The target is the cell envelope biogenesis protein TolA from Alcaligenaceae. Its site combines an extended strand, available for backbone pairing, with helices that present both charged and nonpolar side chains.

Target sequence: MNTLFKRSLGGLAVGLGAAFTSFAVHAQAQVMTPDQIDARYDAARKQCDSMTGDQKETCLMQARTDRLNAQADAKAGKEKAEADRDASRTKRDANYDLAIKKCDAMSGDAEDKCRADAKTQFGK

The starting design is an 85-residue minibinder with one helix and four strands: GPILTFEEAVEEAIERFMEEPDALEAIIELDFRDEDGETRHATFDIYQPDEDEPNKFILNVIVTSDDGQVGVFQASLELPRKKKQ

Predicted complex (target, then binder):
């Protein structure tokens, strides 16, 4: 359950959707935090305490494997987030350069407005 | 400085981003206090993925613990921005 919706809804635009200009947060993909990974690992290990022999060894290996998988997913998620932001910036910069180039074919007030509009559109 | 809960840190990061209405990206770093009282470092990475949808942003929250463990949370934001006419 995503606690952000519970908290942000209480403080900003609760109960009225697009009629308010406050922000809305929608979780799309989540990777566990370090604390969540550790808590799940500890709980999984504790479930192994009632087992013996090969069953316990398999249970413990499953818990360690799940922790390693979650840690790898978190690292991959961080790297993907950084790459996606870098890609978005690169595309925005290229599209801005193209928009400015199109303004060069204009003159006078039309060129000035074209450049001002492009700067606003692309956050320059 | 002030010690925020996670939810307060998210709201603060978004509010700081909204103070710059023309910005299309930002990286905001805040500390927050988790439910166990531990201070965590969070990086809030906000950007507009598509200029044709000016009100939609991606929020990535990267949480780093002192031992180097990483957590990532992703959400989409709908913020009050206008496409230029």

All structures and binding effects here are computed, and none has been tested experimentally. Each step changes the parent sequence, meaning the best binder so far.

## Step 1

Problem: What does F73I do in the binder's fourth strand?

Solution: It is predicted to be neutral and is not kept. The phenylalanine ring rests against target Q30, whereas the smaller isoleucine only grazes target L12 and A29. The ring appears dispensable here.

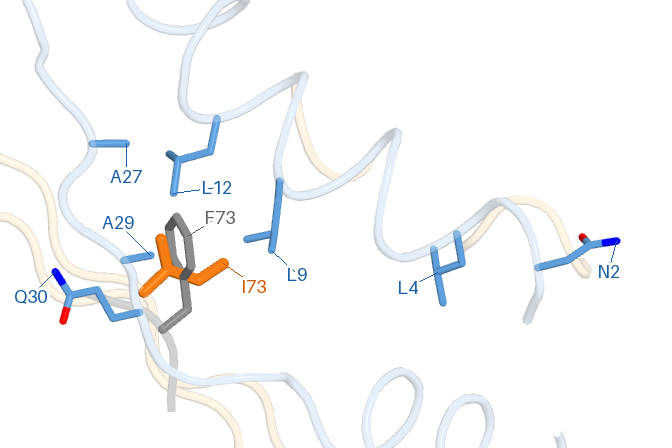
F73I near target L12, A29 and Q30, with the old side chain gray, the new one orange and target residues blue. The close-ups each come from a single predicted structure, whose polar contacts are dashed; the discussion ignores those that don't recur across predictions.

## Step 2

Problem: How does E11L/N60G/E78N fare?

Solution: Predicted affinity decreases, so the parent sequence stays. Originally, binder E11 brushes target S8, binder N60 in the third strand meets target A81, and binder E78 pairs its backbone with target A24. The variant cannot be placed reliably. Glycine might loosen the sheet, but no change is isolated.

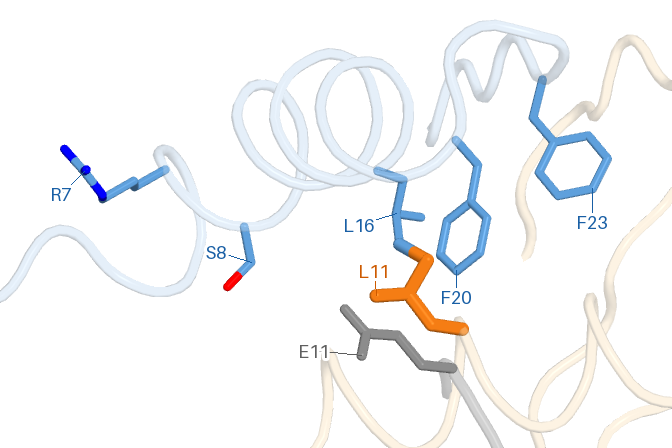
E11L with target S8, F20 and F23.

## Step 3

Problem: What follows from Q69M/P80D?

Solution: The modelled interface is about as good, and neither change is adopted. Methionine in the fourth strand trades a hydrogen bond to target Q71 for packing against target I37 and D38, keeping target P34. Loop residue 80 leaves target T21 and only skims S22. Gains and losses may cancel.

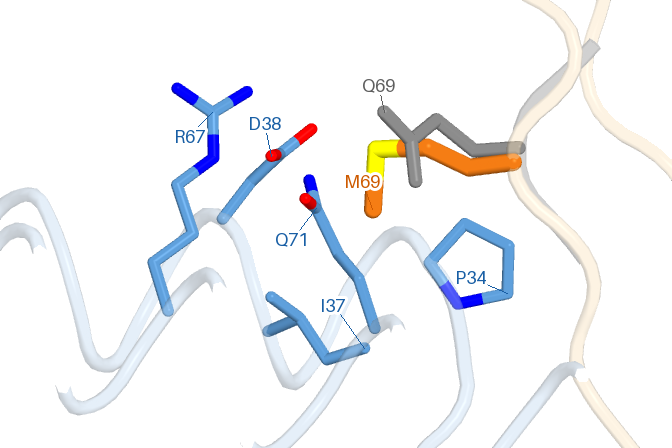
Q69M with target P34, I37, D38 and Q71.

## Step 4

Problem: What is the effect of F6A/N60F/E78L?

Solution: This variant is expected to be a weaker binder and is dropped. It removes the helix ring that meets target L4, adds bulk opposite target A81 and alters a residue paired with target A24. Without a dependable model of the complex, the cause remains open.

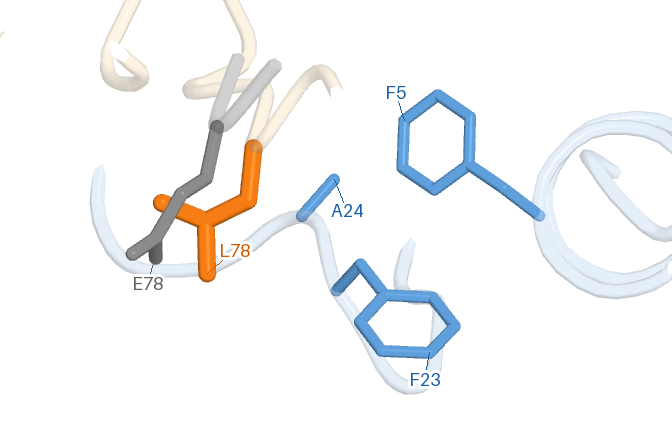
E78L with target F5, F23 and A24.

## Step 5

Problem: How does R40H/P49S compare?

Solution: Predicted affinity holds steady, and the parent sequence stands. In the second strand, a salt bridge to target D35 becomes a hydrogen bond, perhaps an adequate substitute. The loop proline has only a marginal contact with target S88 to lose.

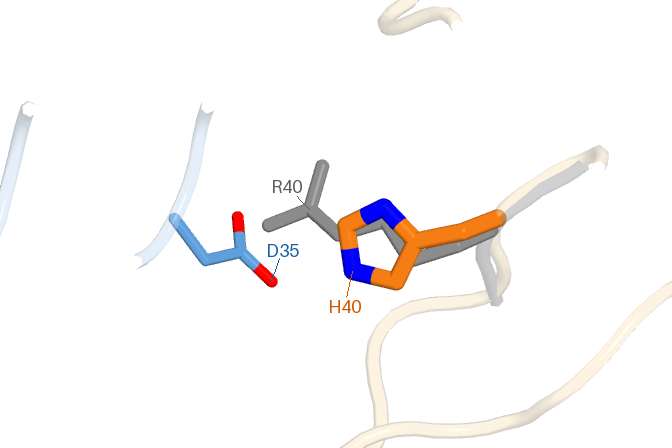
R40H beside target D35.

## Step 6

Problem: What does the loop change D36S do?

Solution: It is predicted to be neutral and is set aside. Neither aspartate nor serine makes a lasting target contact in these models.

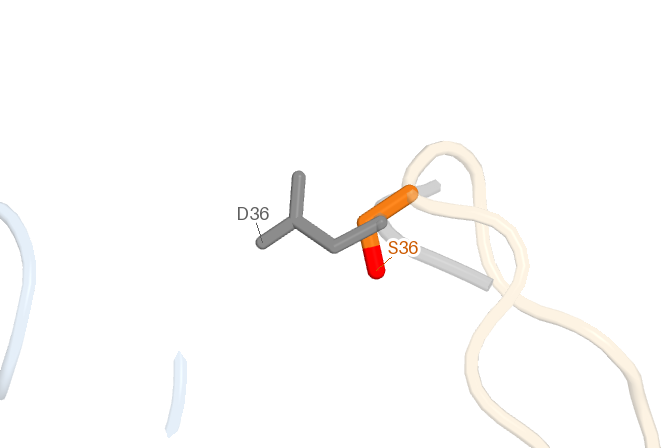
D36S, with no target residue near enough to draw.

## Step 7

Problem: What comes of E7L/V63T?

Solution: The modelled interface improves, and both changes enter the parent sequence. Binder E7 in the helix lies against target R7, and binder V63 in the third strand grazes target P34. Neither replacement touches the target consistently, so the contacts do not explain the gain.

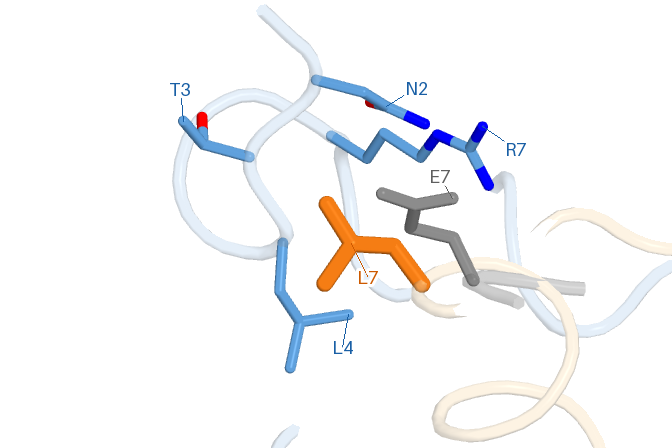
E7L with target L4 and R7.

## Step 8

Problem: How does E15I/N60W/Q74Y fare?

Solution: The combination is predicted to be deleterious and is discarded. Binder E15 has no regular partner, while binder N60 and Q74 meet target A81 and Q28, respectively. No reliable bound arrangement emerges. Tryptophan may fit poorly where asparagine sits, though the other changes could contribute.

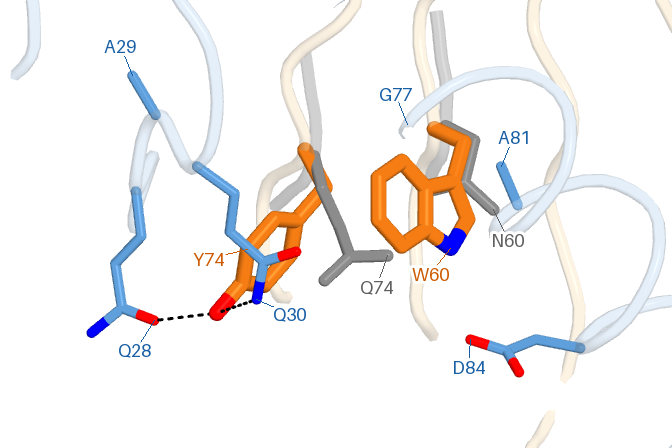
Q74Y and N60W with target Q28, Q30 and A81.

## Step 9

Problem: What happens with D22G/L24V/E51P, all in loops?

Solution: Predicted affinity is about the same, so none is kept. Residue 22 still skims target G123, and valine preserves leucine's packing against target R92, F122 and G123. Proline retains target F122 but loses the hydrogen bond to target N95. The preserved packing may be enough.

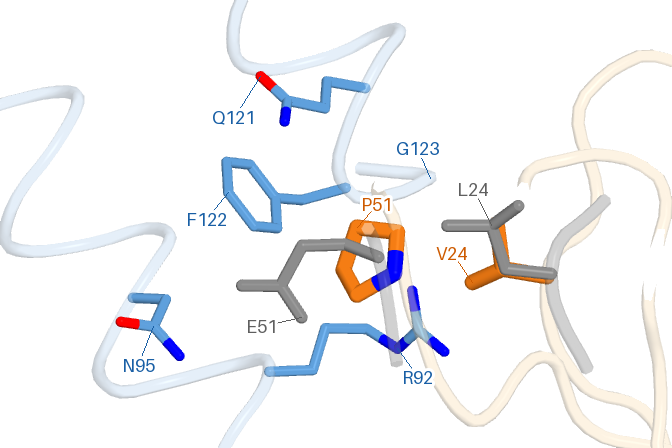
L24V and E51P with target R92, N95, F122 and G123.

## Step 10

Problem: What is the effect of L24Y/I27M/N60H?

Solution: Predicted affinity decreases sharply, and the variant is rejected. In the parent sequence, residue 24 nestles against target R92, F122 and G123, residue 27 against target R85, and residue 60 against target A81. Reshaping all three may spoil the fit, but the variant's placement is too uncertain to tell.

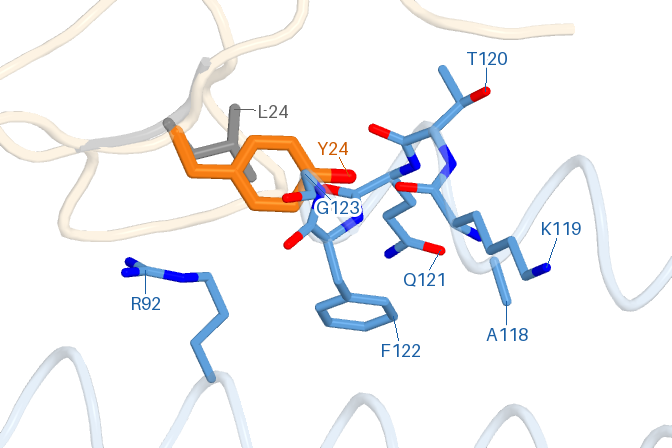
L24Y laid onto the earlier design's pose, with target R92, F122 and G123.

## Step 11

Problem: What does D36S do in the current parent sequence?

Solution: It is again predicted to be neutral and is not retained. Binder D36 now lies near the similarly charged target D35. Serine removes that pairing but forms no steady contact of its own.

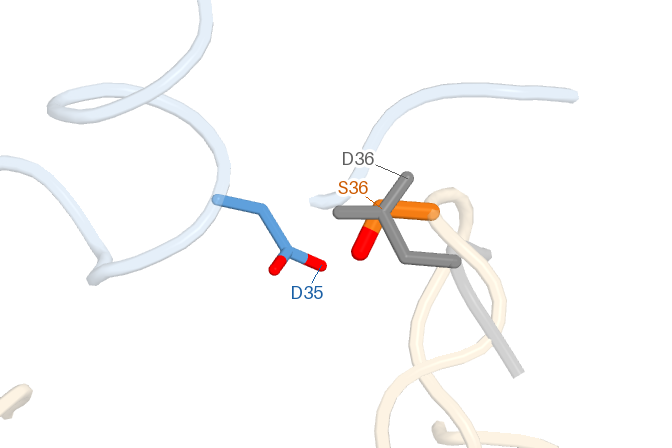
D36S beside target D35.

## Step 12

Problem: What follows from D45Q in the second strand?

Solution: The modelled interface deteriorates, so aspartate stays. Glutamine still lies against target R85 but, being uncharged, gives up the salt bridge. That loss probably outweighs the contacts gained elsewhere, since no other binder residue forms a salt bridge with this arginine.

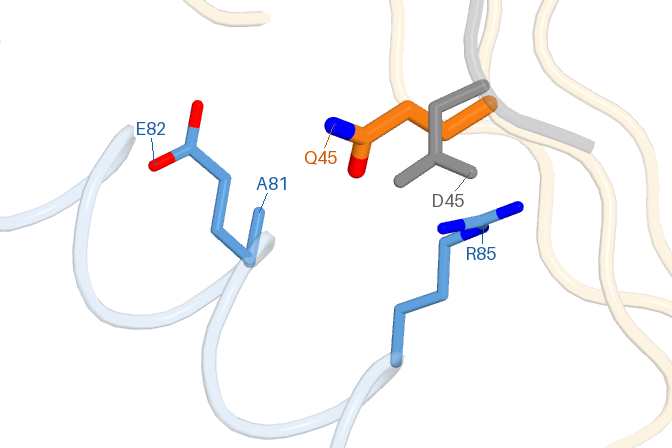
D45Q with target A81, E82 and R85.

## Step 13

Problem: How does the helix change V10F compare?

Solution: Predicted affinity is essentially unchanged, and valine remains. Phenylalanine reaches target L9, L16 and V25, where valine has no stable contact, while binder Q48 loses a backbone hydrogen bond to target S88. More hydrophobic contact need not mean a better design.

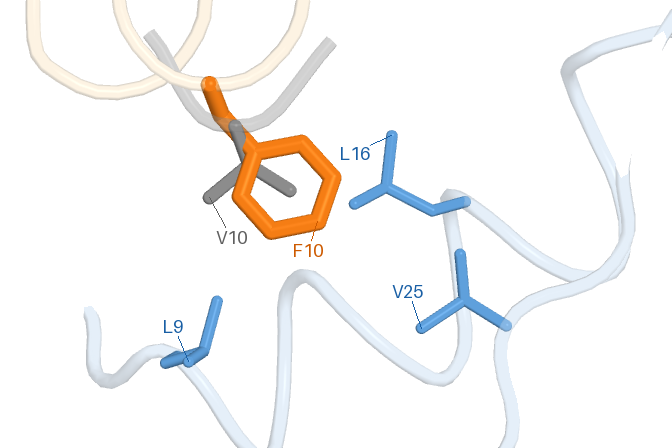
V10F with target L9, L16 and V25.

## Step 14

Problem: What comes of I27D/D34S/D36S?

Solution: This variant is expected to be a stronger binder and becomes the parent sequence. In the first strand, residue 27 goes from nonpolar packing against target R85 to a salt bridge with it. Near target D35, two like-charged aspartates give way to hydrogen-bonding serines, and the backbone of binder E35 joins in. Better charge matching is the likely reason. D36S alone is predicted to be neutral, but the contributions within this trio cannot be separated.

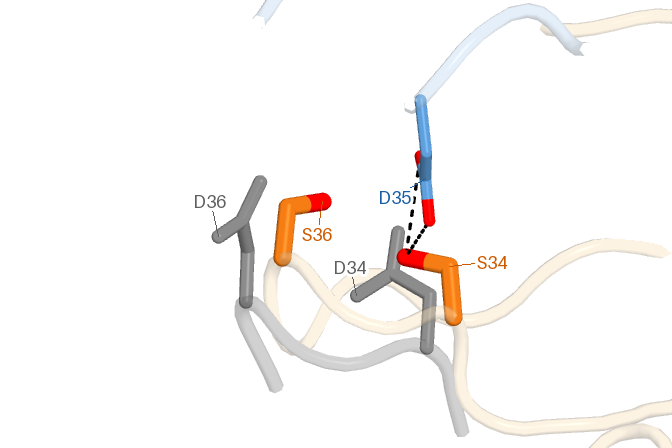
D34S and D36S beside target D35.

## Step 15

Problem: What does D45Q do in this parent sequence?

Solution: Predicted affinity increases, and the change is kept. As in step 12, glutamine packs against target R85 without a salt bridge, but binder D27 now supplies one. A second nearby acid may be redundant or repel the first. Binder E51 also gains a hydrogen bond to target Q121, and binder N60 one to the backbone of target A81.

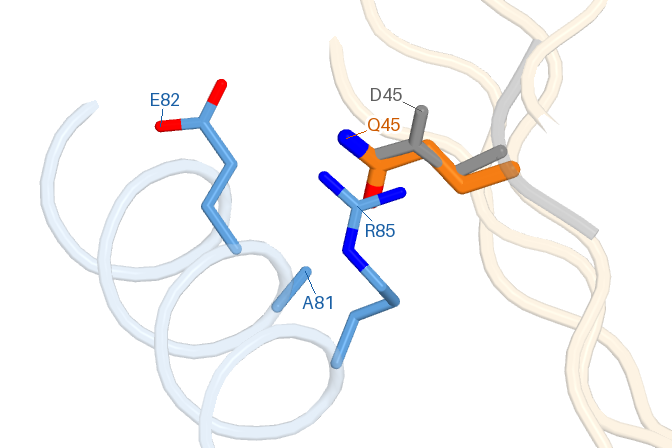
D45Q with target A81, E82 and R85.

## Step 16

Problem: How does D22H/A75V fare?

Solution: The modelled interface deteriorates greatly, and the pair is rejected. Loop residue 22 grazes target G123 either way. In the fourth strand, alanine lightly touches target V25 through Q28, whereas valine presses against V25. Binder S34 and S36 lose their hydrogen bonds to target D35. Valine's branching may shift the binder, although histidine cannot be ruled out.

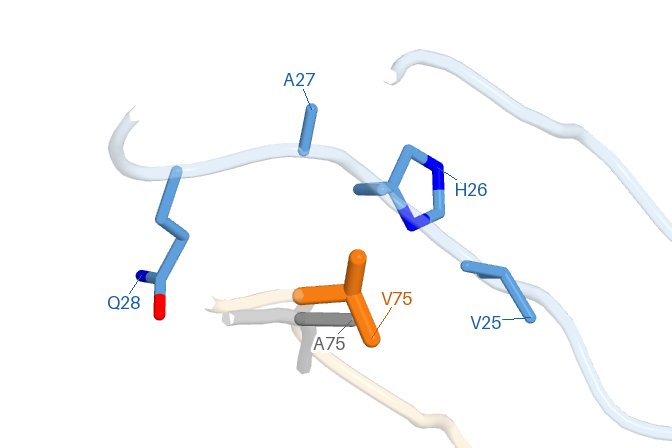
A75V with target V25, H26, A27 and Q28.

## What the target wants

The best design, from step 15, carries E7L/I27D/D34S/D36S/D45Q/V63T and is expected to be a much stronger binder than the start: GPILTFLEAVEEAIERFMEEPDALEADIELDFRSESGETRHATFQIYQPDEDEPNKFILNVITTSDDGQVGVFQASLELPRKKKQ

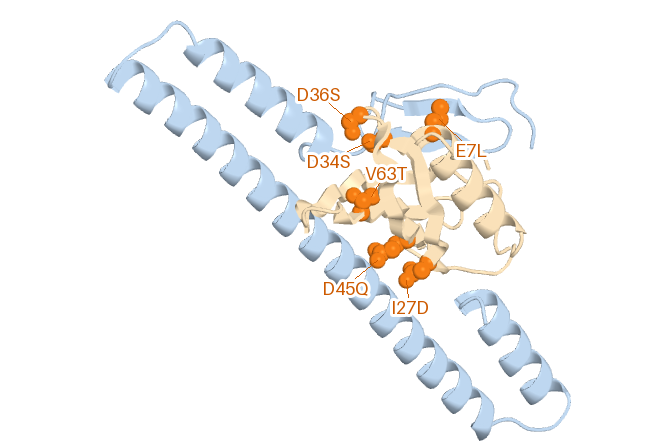
The final complex, with the target pale blue, the binder pale orange and side chains that differ from the start as orange spheres.

The predictions favor a binder strand whose residues 74, 76 and 78 pair backbones with target Q28, H26 and A24. Nonpolar side chains support it: binder I14, M18 and L79 against target F23, binder I62, V70 and V72 against target K78, and binder L24 against target F122.

They also favor matched charges. Acids at binder 25 and 27 meet target R89, R92 and R85, while serines at binder 34 and 36 and arginine at 40 surround target D35. Glutamine is preferred at binder 45 only in the background that includes D27.

The models argue against crowding target D35 with acids or leaving target R85 without one. Binder N60 and A75 are safest retained, since every variant replacing either is predicted to bind more weakly, though always alongside other changes.